Biochemist: The target is a bacterial YjzC family protein: MATGVQEFKTGEKCETKGNYAFVRYVDNPQTPLPTINERNIPLDKGDTFPPIKSQNRAAWWRLT

The starting nanobody, numbered sequentially along its chain, is: EVQVVESGGGLVQPGGSLRLSCAASGFSSTSRIRFMAWYRQAPGNQHERVAIINNEGQAMYRDSVKGRFTISRDNAKNTGYLQMNSLKSEDTAVYYCATILSSIEDYDLLFFYWGQGTQVTVSS

All structures and binding effects here are computed estimates, untested by experiment.

Round 1 makes two substitutions in the nanobody's CDR2, N55→F/Q58→F. What happens?

Structural biologist: Predicted affinity increases greatly. The start has no reliable placement on the target, whereas now F55 rests against target N37 and F58 against target K53. Aromatic rings can bury surface even against polar side chains, which may explain the gain, though neither substitution is tested alone. This becomes the running best.

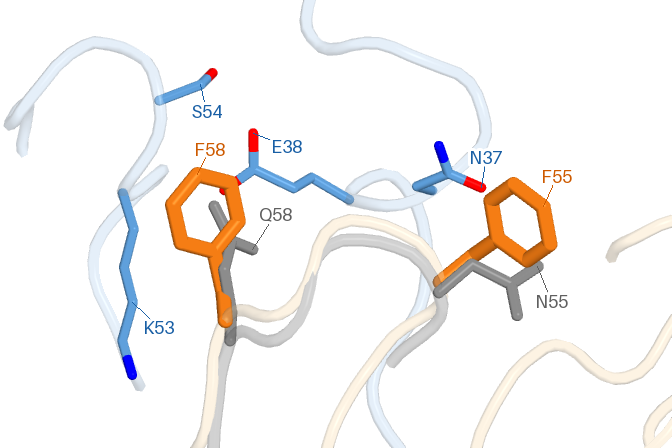
N55→F/Q58→F near target N37 and K53, with old side chains gray, new ones orange and target residues blue. Only one of the repeated predictions is pictured each time, with dashes for its possible hydrogen bonds; the description keeps to bonds found in a majority of the models.

Biochemist: Keeping that design, what about N54→R/F58→Y?

Structural biologist: Predicted binding is sharply reduced, and no credible complex forms. Binder N54 only grazes target N37 and E38, so a long arginine may not fit there. Tyrosine also adds a hydroxyl to the ring lying against target K53. Either could be responsible.

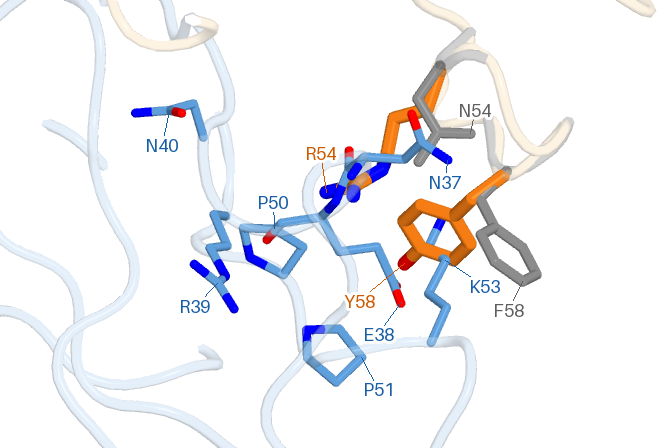
N54→R/F58→Y overlaid on the earlier pose, near target N37, E38 and K53.

Biochemist: And M60→E, also in CDR2?

Structural biologist: It is predicted to bind far more weakly, with no settled pose. Binder M60 lies on a hydrophobic patch of target I41, L43 and P50. A carboxylate there would probably shed water without finding a compensating partner.

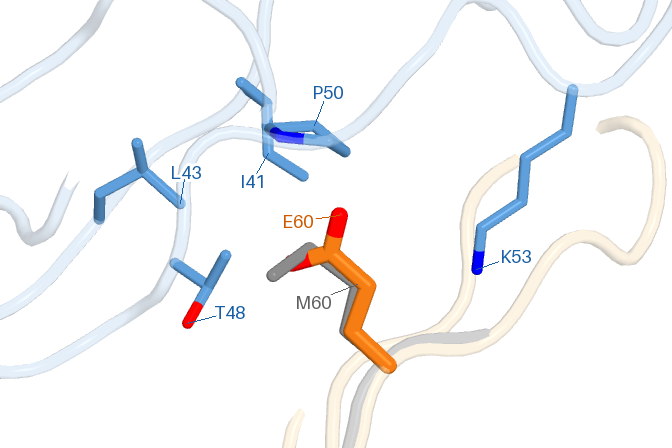
M60→E overlaid on the earlier pose, beside target I41, L43 and P50.

Biochemist: Round 4 moves to CDR3 with I100→E.

Structural biologist: Predicted affinity decreases steeply, and the placement becomes uncertain. Binder I100 only brushes target P42, so direct contact explains little. The isoleucine may support its own loop, or a charge may be unwelcome so near the proline.

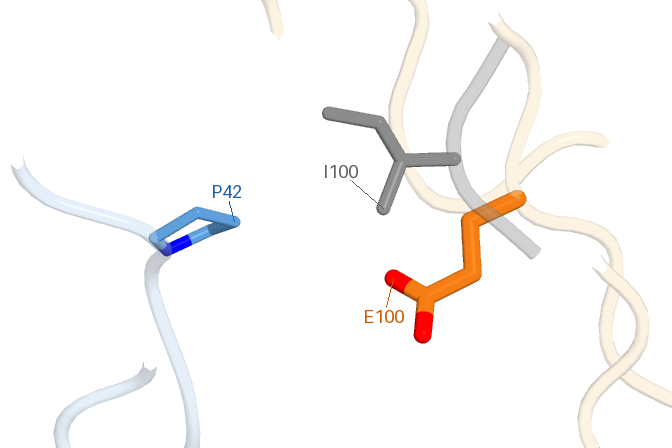
I100→E beside target P42.

Biochemist: What do two serines in CDR2 do, N54→S/E56→S?

Structural biologist: Predicted binding is greatly reduced, leaving no dependable pose. Binder E56 lies against target T35 and N37 and hydrogen-bonds to both, despite the like charge of target E38 nearby. Serine may be too short to keep those bonds, though the change at 54 could also contribute.

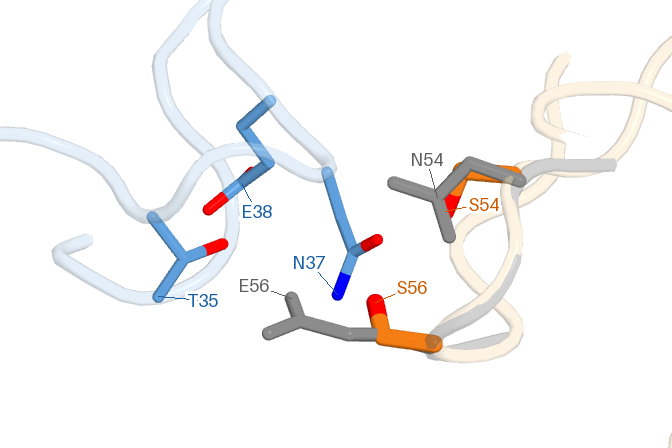
N54→S/E56→S overlaid on the earlier pose, near target T35, N37 and E38.

Biochemist: How does F35→Q in CDR1 fare?

Structural biologist: It is predicted to bind much more weakly. Binder F35 covers target I41 and P42, on a strand, and with glutamine no convincing pose remains. A flexible, polar amide is probably a poor replacement for a ring on that nonpolar surface.

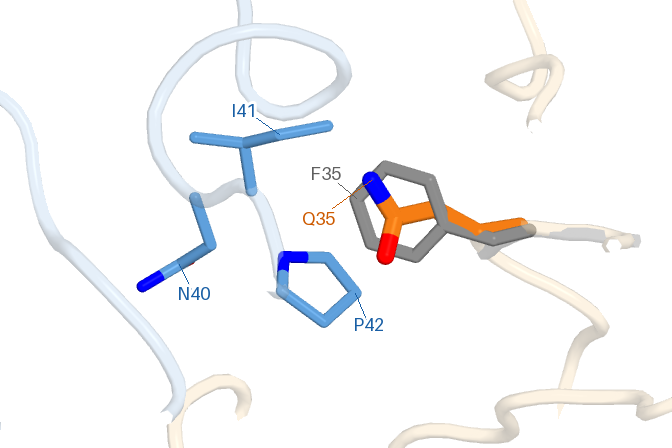
F35→Q overlaid on the earlier pose, beside target I41 and P42.

Biochemist: Round 7 is R34→K/F55→S.

Structural biologist: Predicted affinity decreases sharply, with no clear binding mode. Binder R34 hydrogen-bonds to target N40 and the backbone of target I36, a bridge that lysine, lacking the forked guanidinium, may not reproduce. Serine also removes the ring over target N37, so the cause is ambiguous.

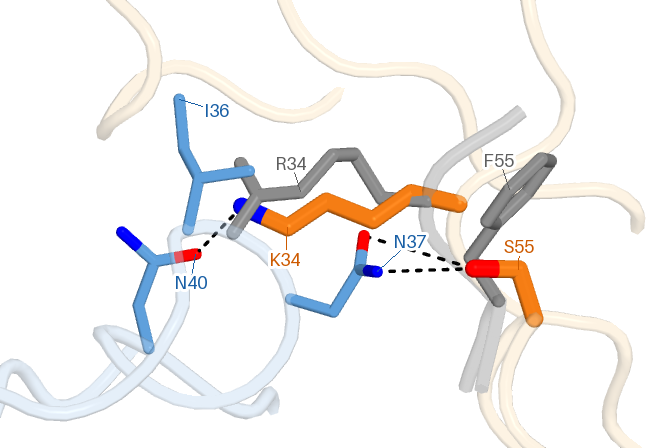
R34→K/F55→S near target I36, N37 and N40.

Biochemist: And F55→S/F58→N?

Structural biologist: Predicted binding is again much reduced. Without the rings against target N37 and K53, the nanobody has no reliable placement. It resembles the start, which also has polar residues at both positions.

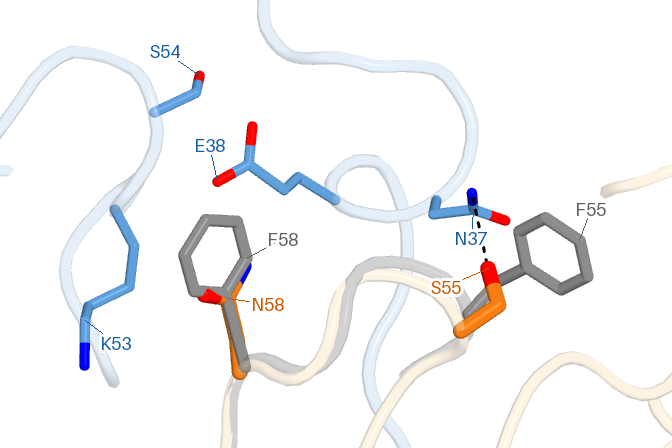
F55→S/F58→N near target N37 and K53.

Biochemist: What about F55→L/F112→I, spanning CDR2 and CDR3?

Structural biologist: Predicted affinity decreases. L55 still touches target N37, but I112 makes no lasting contact, whereas F112 leans on target P42. Binder E56 also loses its hydrogen bond to target N37. Either loss could account for the decline.

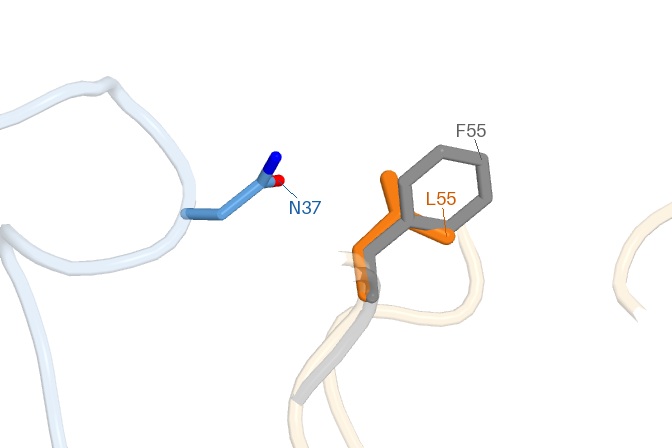
F55→L beside target N37.

Biochemist: Round 10 tries D108→N/F112→Y in CDR3.

Structural biologist: Predicted binding is improved, and both substitutions join the running best. N108 keeps the aspartate's hydrogen bond to target N40 and its main-chain bond to target N19, while adding contact with target T64. Y112 only skims target P42. The new contact or the removal of a charge may help, but neither substitution is isolated.

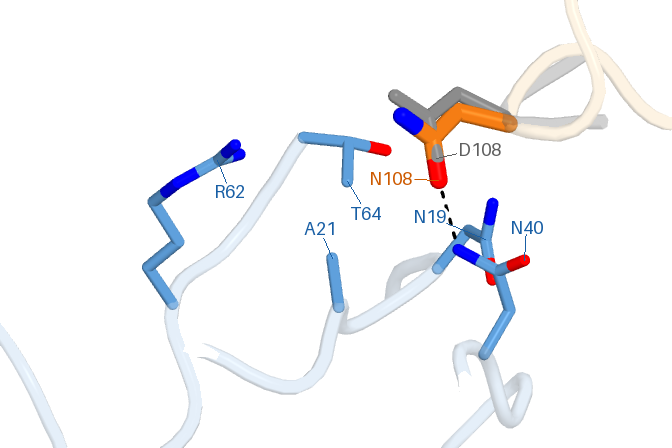
D108→N among target N19, N40 and T64.

Biochemist: From there, what does N108→G do?

Structural biologist: Predicted binding is essentially unchanged. Glycine keeps the main-chain bond to target N19 but gives up target N40 and T64, and binder R34 loses its bonds to target I36 and N40. Those contacts seem dispensable here, which weakens the case for T64 explaining the previous gain. The running best keeps N108.

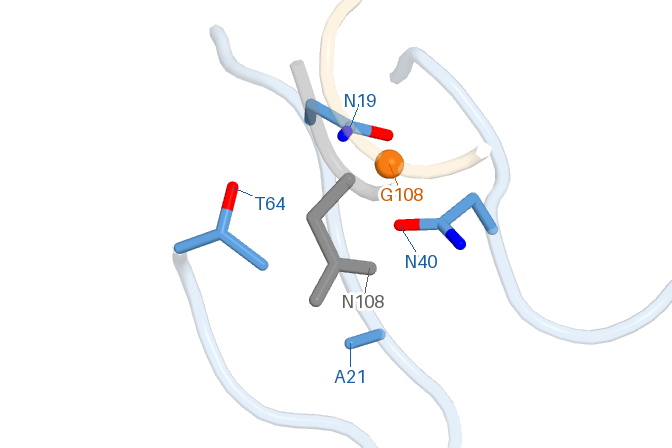
N108→G among target N19, N40 and T64.

Biochemist: Back in CDR2, what about E56→D?

Structural biologist: It is predicted to bind more tightly and becomes the running best. D56 still hydrogen-bonds to target T35 and N37, and remains near target E38. The backbone of target I36 now bonds to binder Y107 in place of R34. A shorter side chain may hold the same bonds with less loss of freedom.

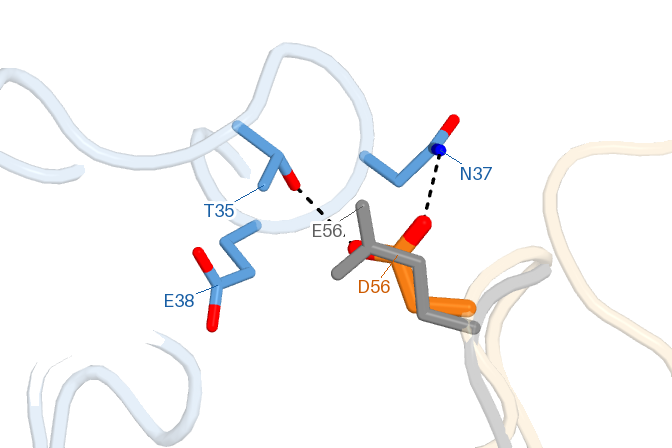
E56→D beside target T35, N37 and E38.

Biochemist: Round 13 brings R34→Q/F55→N.

Structural biologist: Predicted affinity holds about level, so the running best stays. Q34 keeps the hydrogen bond to target N40, and N55 still rests on target N37. Binder F35 and Y107 gain contacts with target N40, while F58 leaves target I41 and Y107 loses its bond to target I36. In this combination, neither the arginine nor the ring at 55 seems essential.

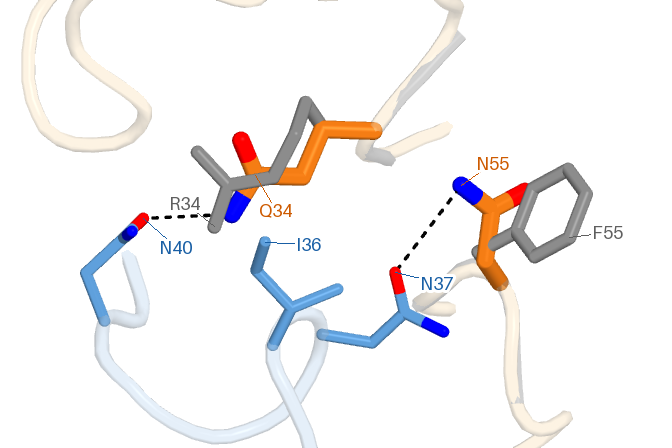
R34→Q/F55→N near target I36, N37 and N40.

Biochemist: What follows from N54→D/Y107→H?

Structural biologist: Predicted binding is greatly reduced. H107 still touches target I36 but trades the hydrogen bond there for a main-chain bond to target N40. D54 only grazes target N37, while binder D56 loses its bond to target T35 and F58 leaves target I41. Another carboxylate near binder D56 and target E38 may push CDR2 out of place.

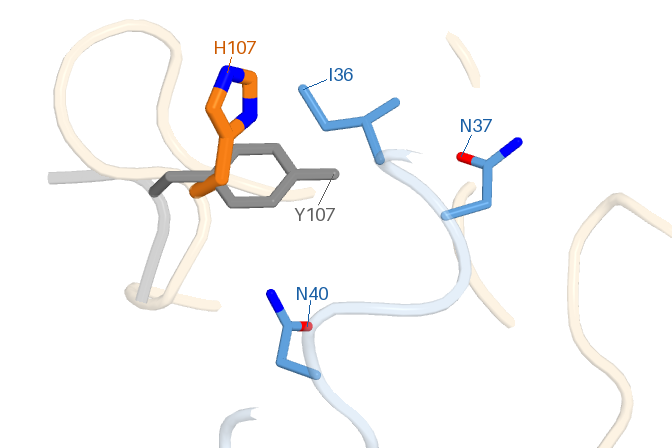
Y107→H near target I36 and N40.

Biochemist: And F35→Y/L110→E, in CDR1 and CDR3?

Structural biologist: Predicted affinity decreases a great deal. Y35 keeps the ring's contacts and adds a hydrogen bond to the backbone of target N40. But E110 loses the leucine's hold on target N19 and P42, and binder F58 and M60 both leave target I41. The lost nonpolar contact plausibly outweighs the added bonding.

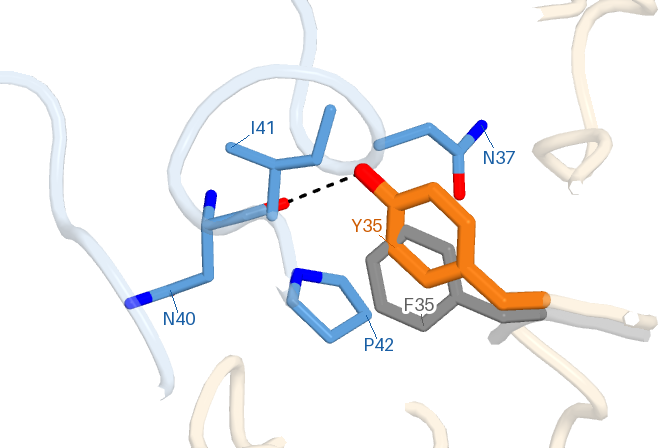
F35→Y beside target N40, I41 and P42.

Biochemist: Round 16 applies F55→S/F58→N to the current running best.

Structural biologist: It is predicted to bind far more weakly, though this time a pose persists. S55 hydrogen-bonds to target N37. N58 reaches only target K53, whereas F58 by now also covers target I41 and P50. Since round 13 tolerates losing the ring at 55, position 58 is the likelier cause, although serine at 55 isn't cleared.

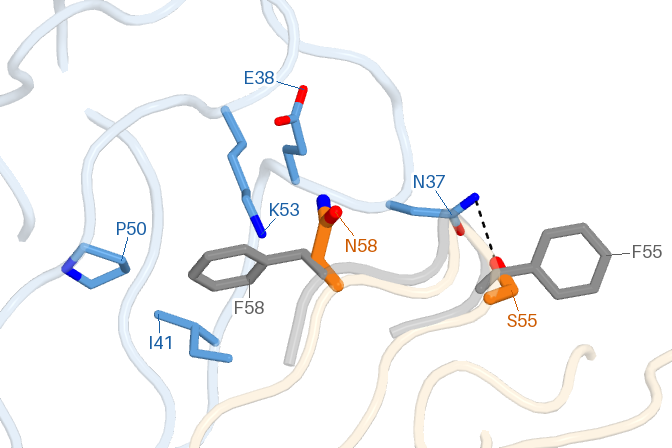
F55→S/F58→N near target N37, I41, P50 and K53.

Biochemist: What does D56→K do?

Structural biologist: Predicted binding is severely reduced, with no trustworthy pose. A positive charge might seem suited to target E38, but lysine cannot accept hydrogen bonds as aspartate can. The bonds to target T35 and N37 probably matter more than the neighboring charge.

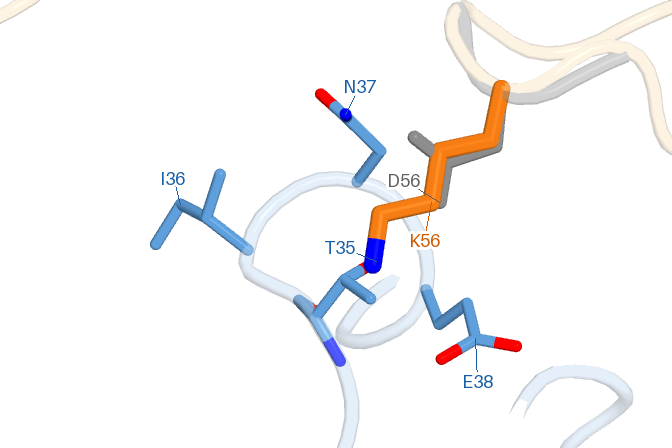
D56→K overlaid on the earlier pose, near target T35, N37 and E38.

Biochemist: And N54→H?

Structural biologist: Predicted affinity decreases sharply, and the placement is again uncertain. This isolates binder position 54, whose faint contacts with target N37 and E38 don't explain such sensitivity. Asparagine may shape CDR2 or fit a space that accepts little else.

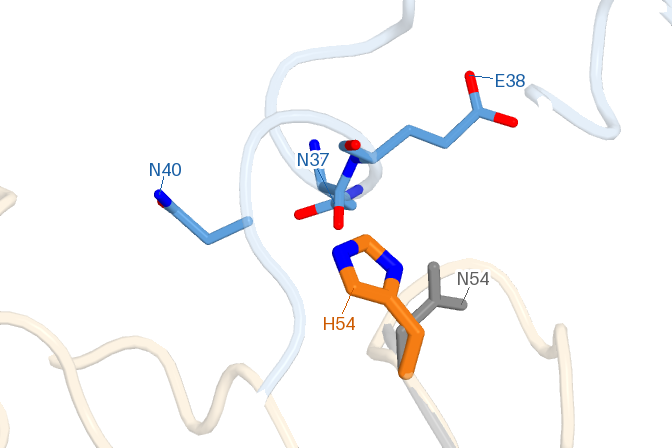
N54→H overlaid on the earlier pose, near target N37, E38 and N40.

Biochemist: Round 19 is D56→N/Y107→L.

Structural biologist: Predicted binding is reduced. N56 keeps the hydrogen bonds to target T35 and N37 and removes the like-charge pairing, but sits less snugly on N37. L107 touches target I36 yet has no hydroxyl to bond with its backbone, which binder R34 takes over. Binder M60 also leaves target I41. Either substitution may be responsible.

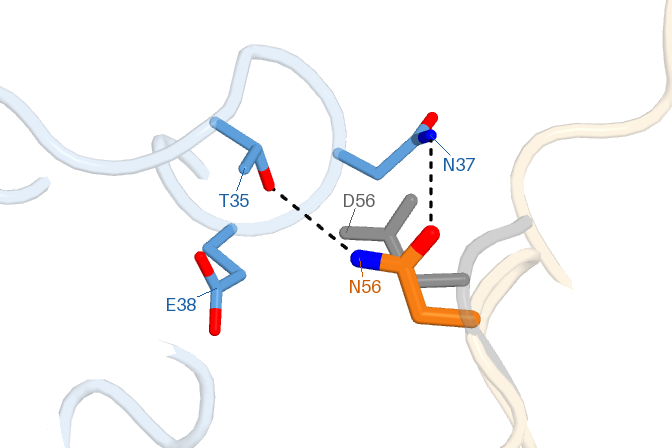
D56→N beside target T35, N37 and E38.

Biochemist: Which design is best overall?

Structural biologist: The one from round 12, carrying N55→F/E56→D/Q58→F/D108→N/F112→Y. It has a confidently modeled interface and is predicted to bind far more tightly than the start.

Its sequence is: EVQVVESGGGLVQPGGSLRLSCAASGFSSTSRIRFMAWYRQAPGNQHERVAIINFDGFAMYRDSVKGRFTISRDNAKNTGYLQMNSLKSEDTAVYYCATILSSIEDYNLLFYYWGQGTQVTVSS

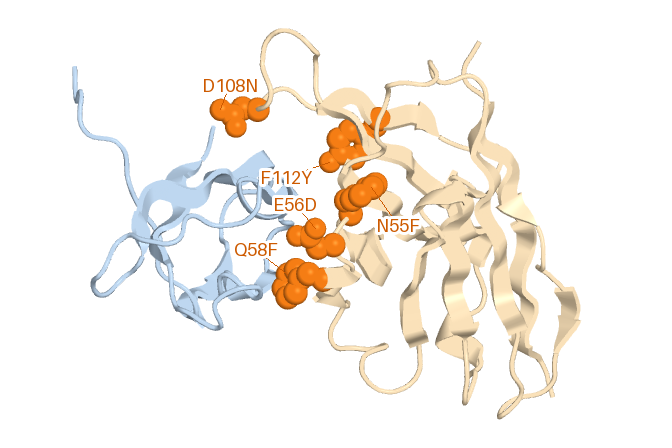
The final complex, with the target pale blue, the binder pale orange and side chains that differ from the start as orange spheres.

Biochemist: So what does this target want from a binder?

Structural biologist: The predictions favor nonpolar cover over target I41, P42, L43 and P50, supplied by aromatic F35 and F58 together with I52, M60 and L110 of the binder. Around that core, they favor a short hydrogen-bond acceptor, D56, facing target T35 and N37, and probably Y107 bonding to the backbone of target I36. Binder framework R49, never varied, adds a salt bridge to target D47 and a bond to the backbone of target P42.

Binder N54 and I100 are best kept despite their slight contacts. There is more latitude for glycine at 108, or glutamine at 34 paired with asparagine at 55. The predictions disfavor glutamate at 60 or 100, glutamine at 35, lysine at 56 and histidine at 54. On the less direct evidence of paired substitutions, they also disfavor more polar replacements for F58 and L110.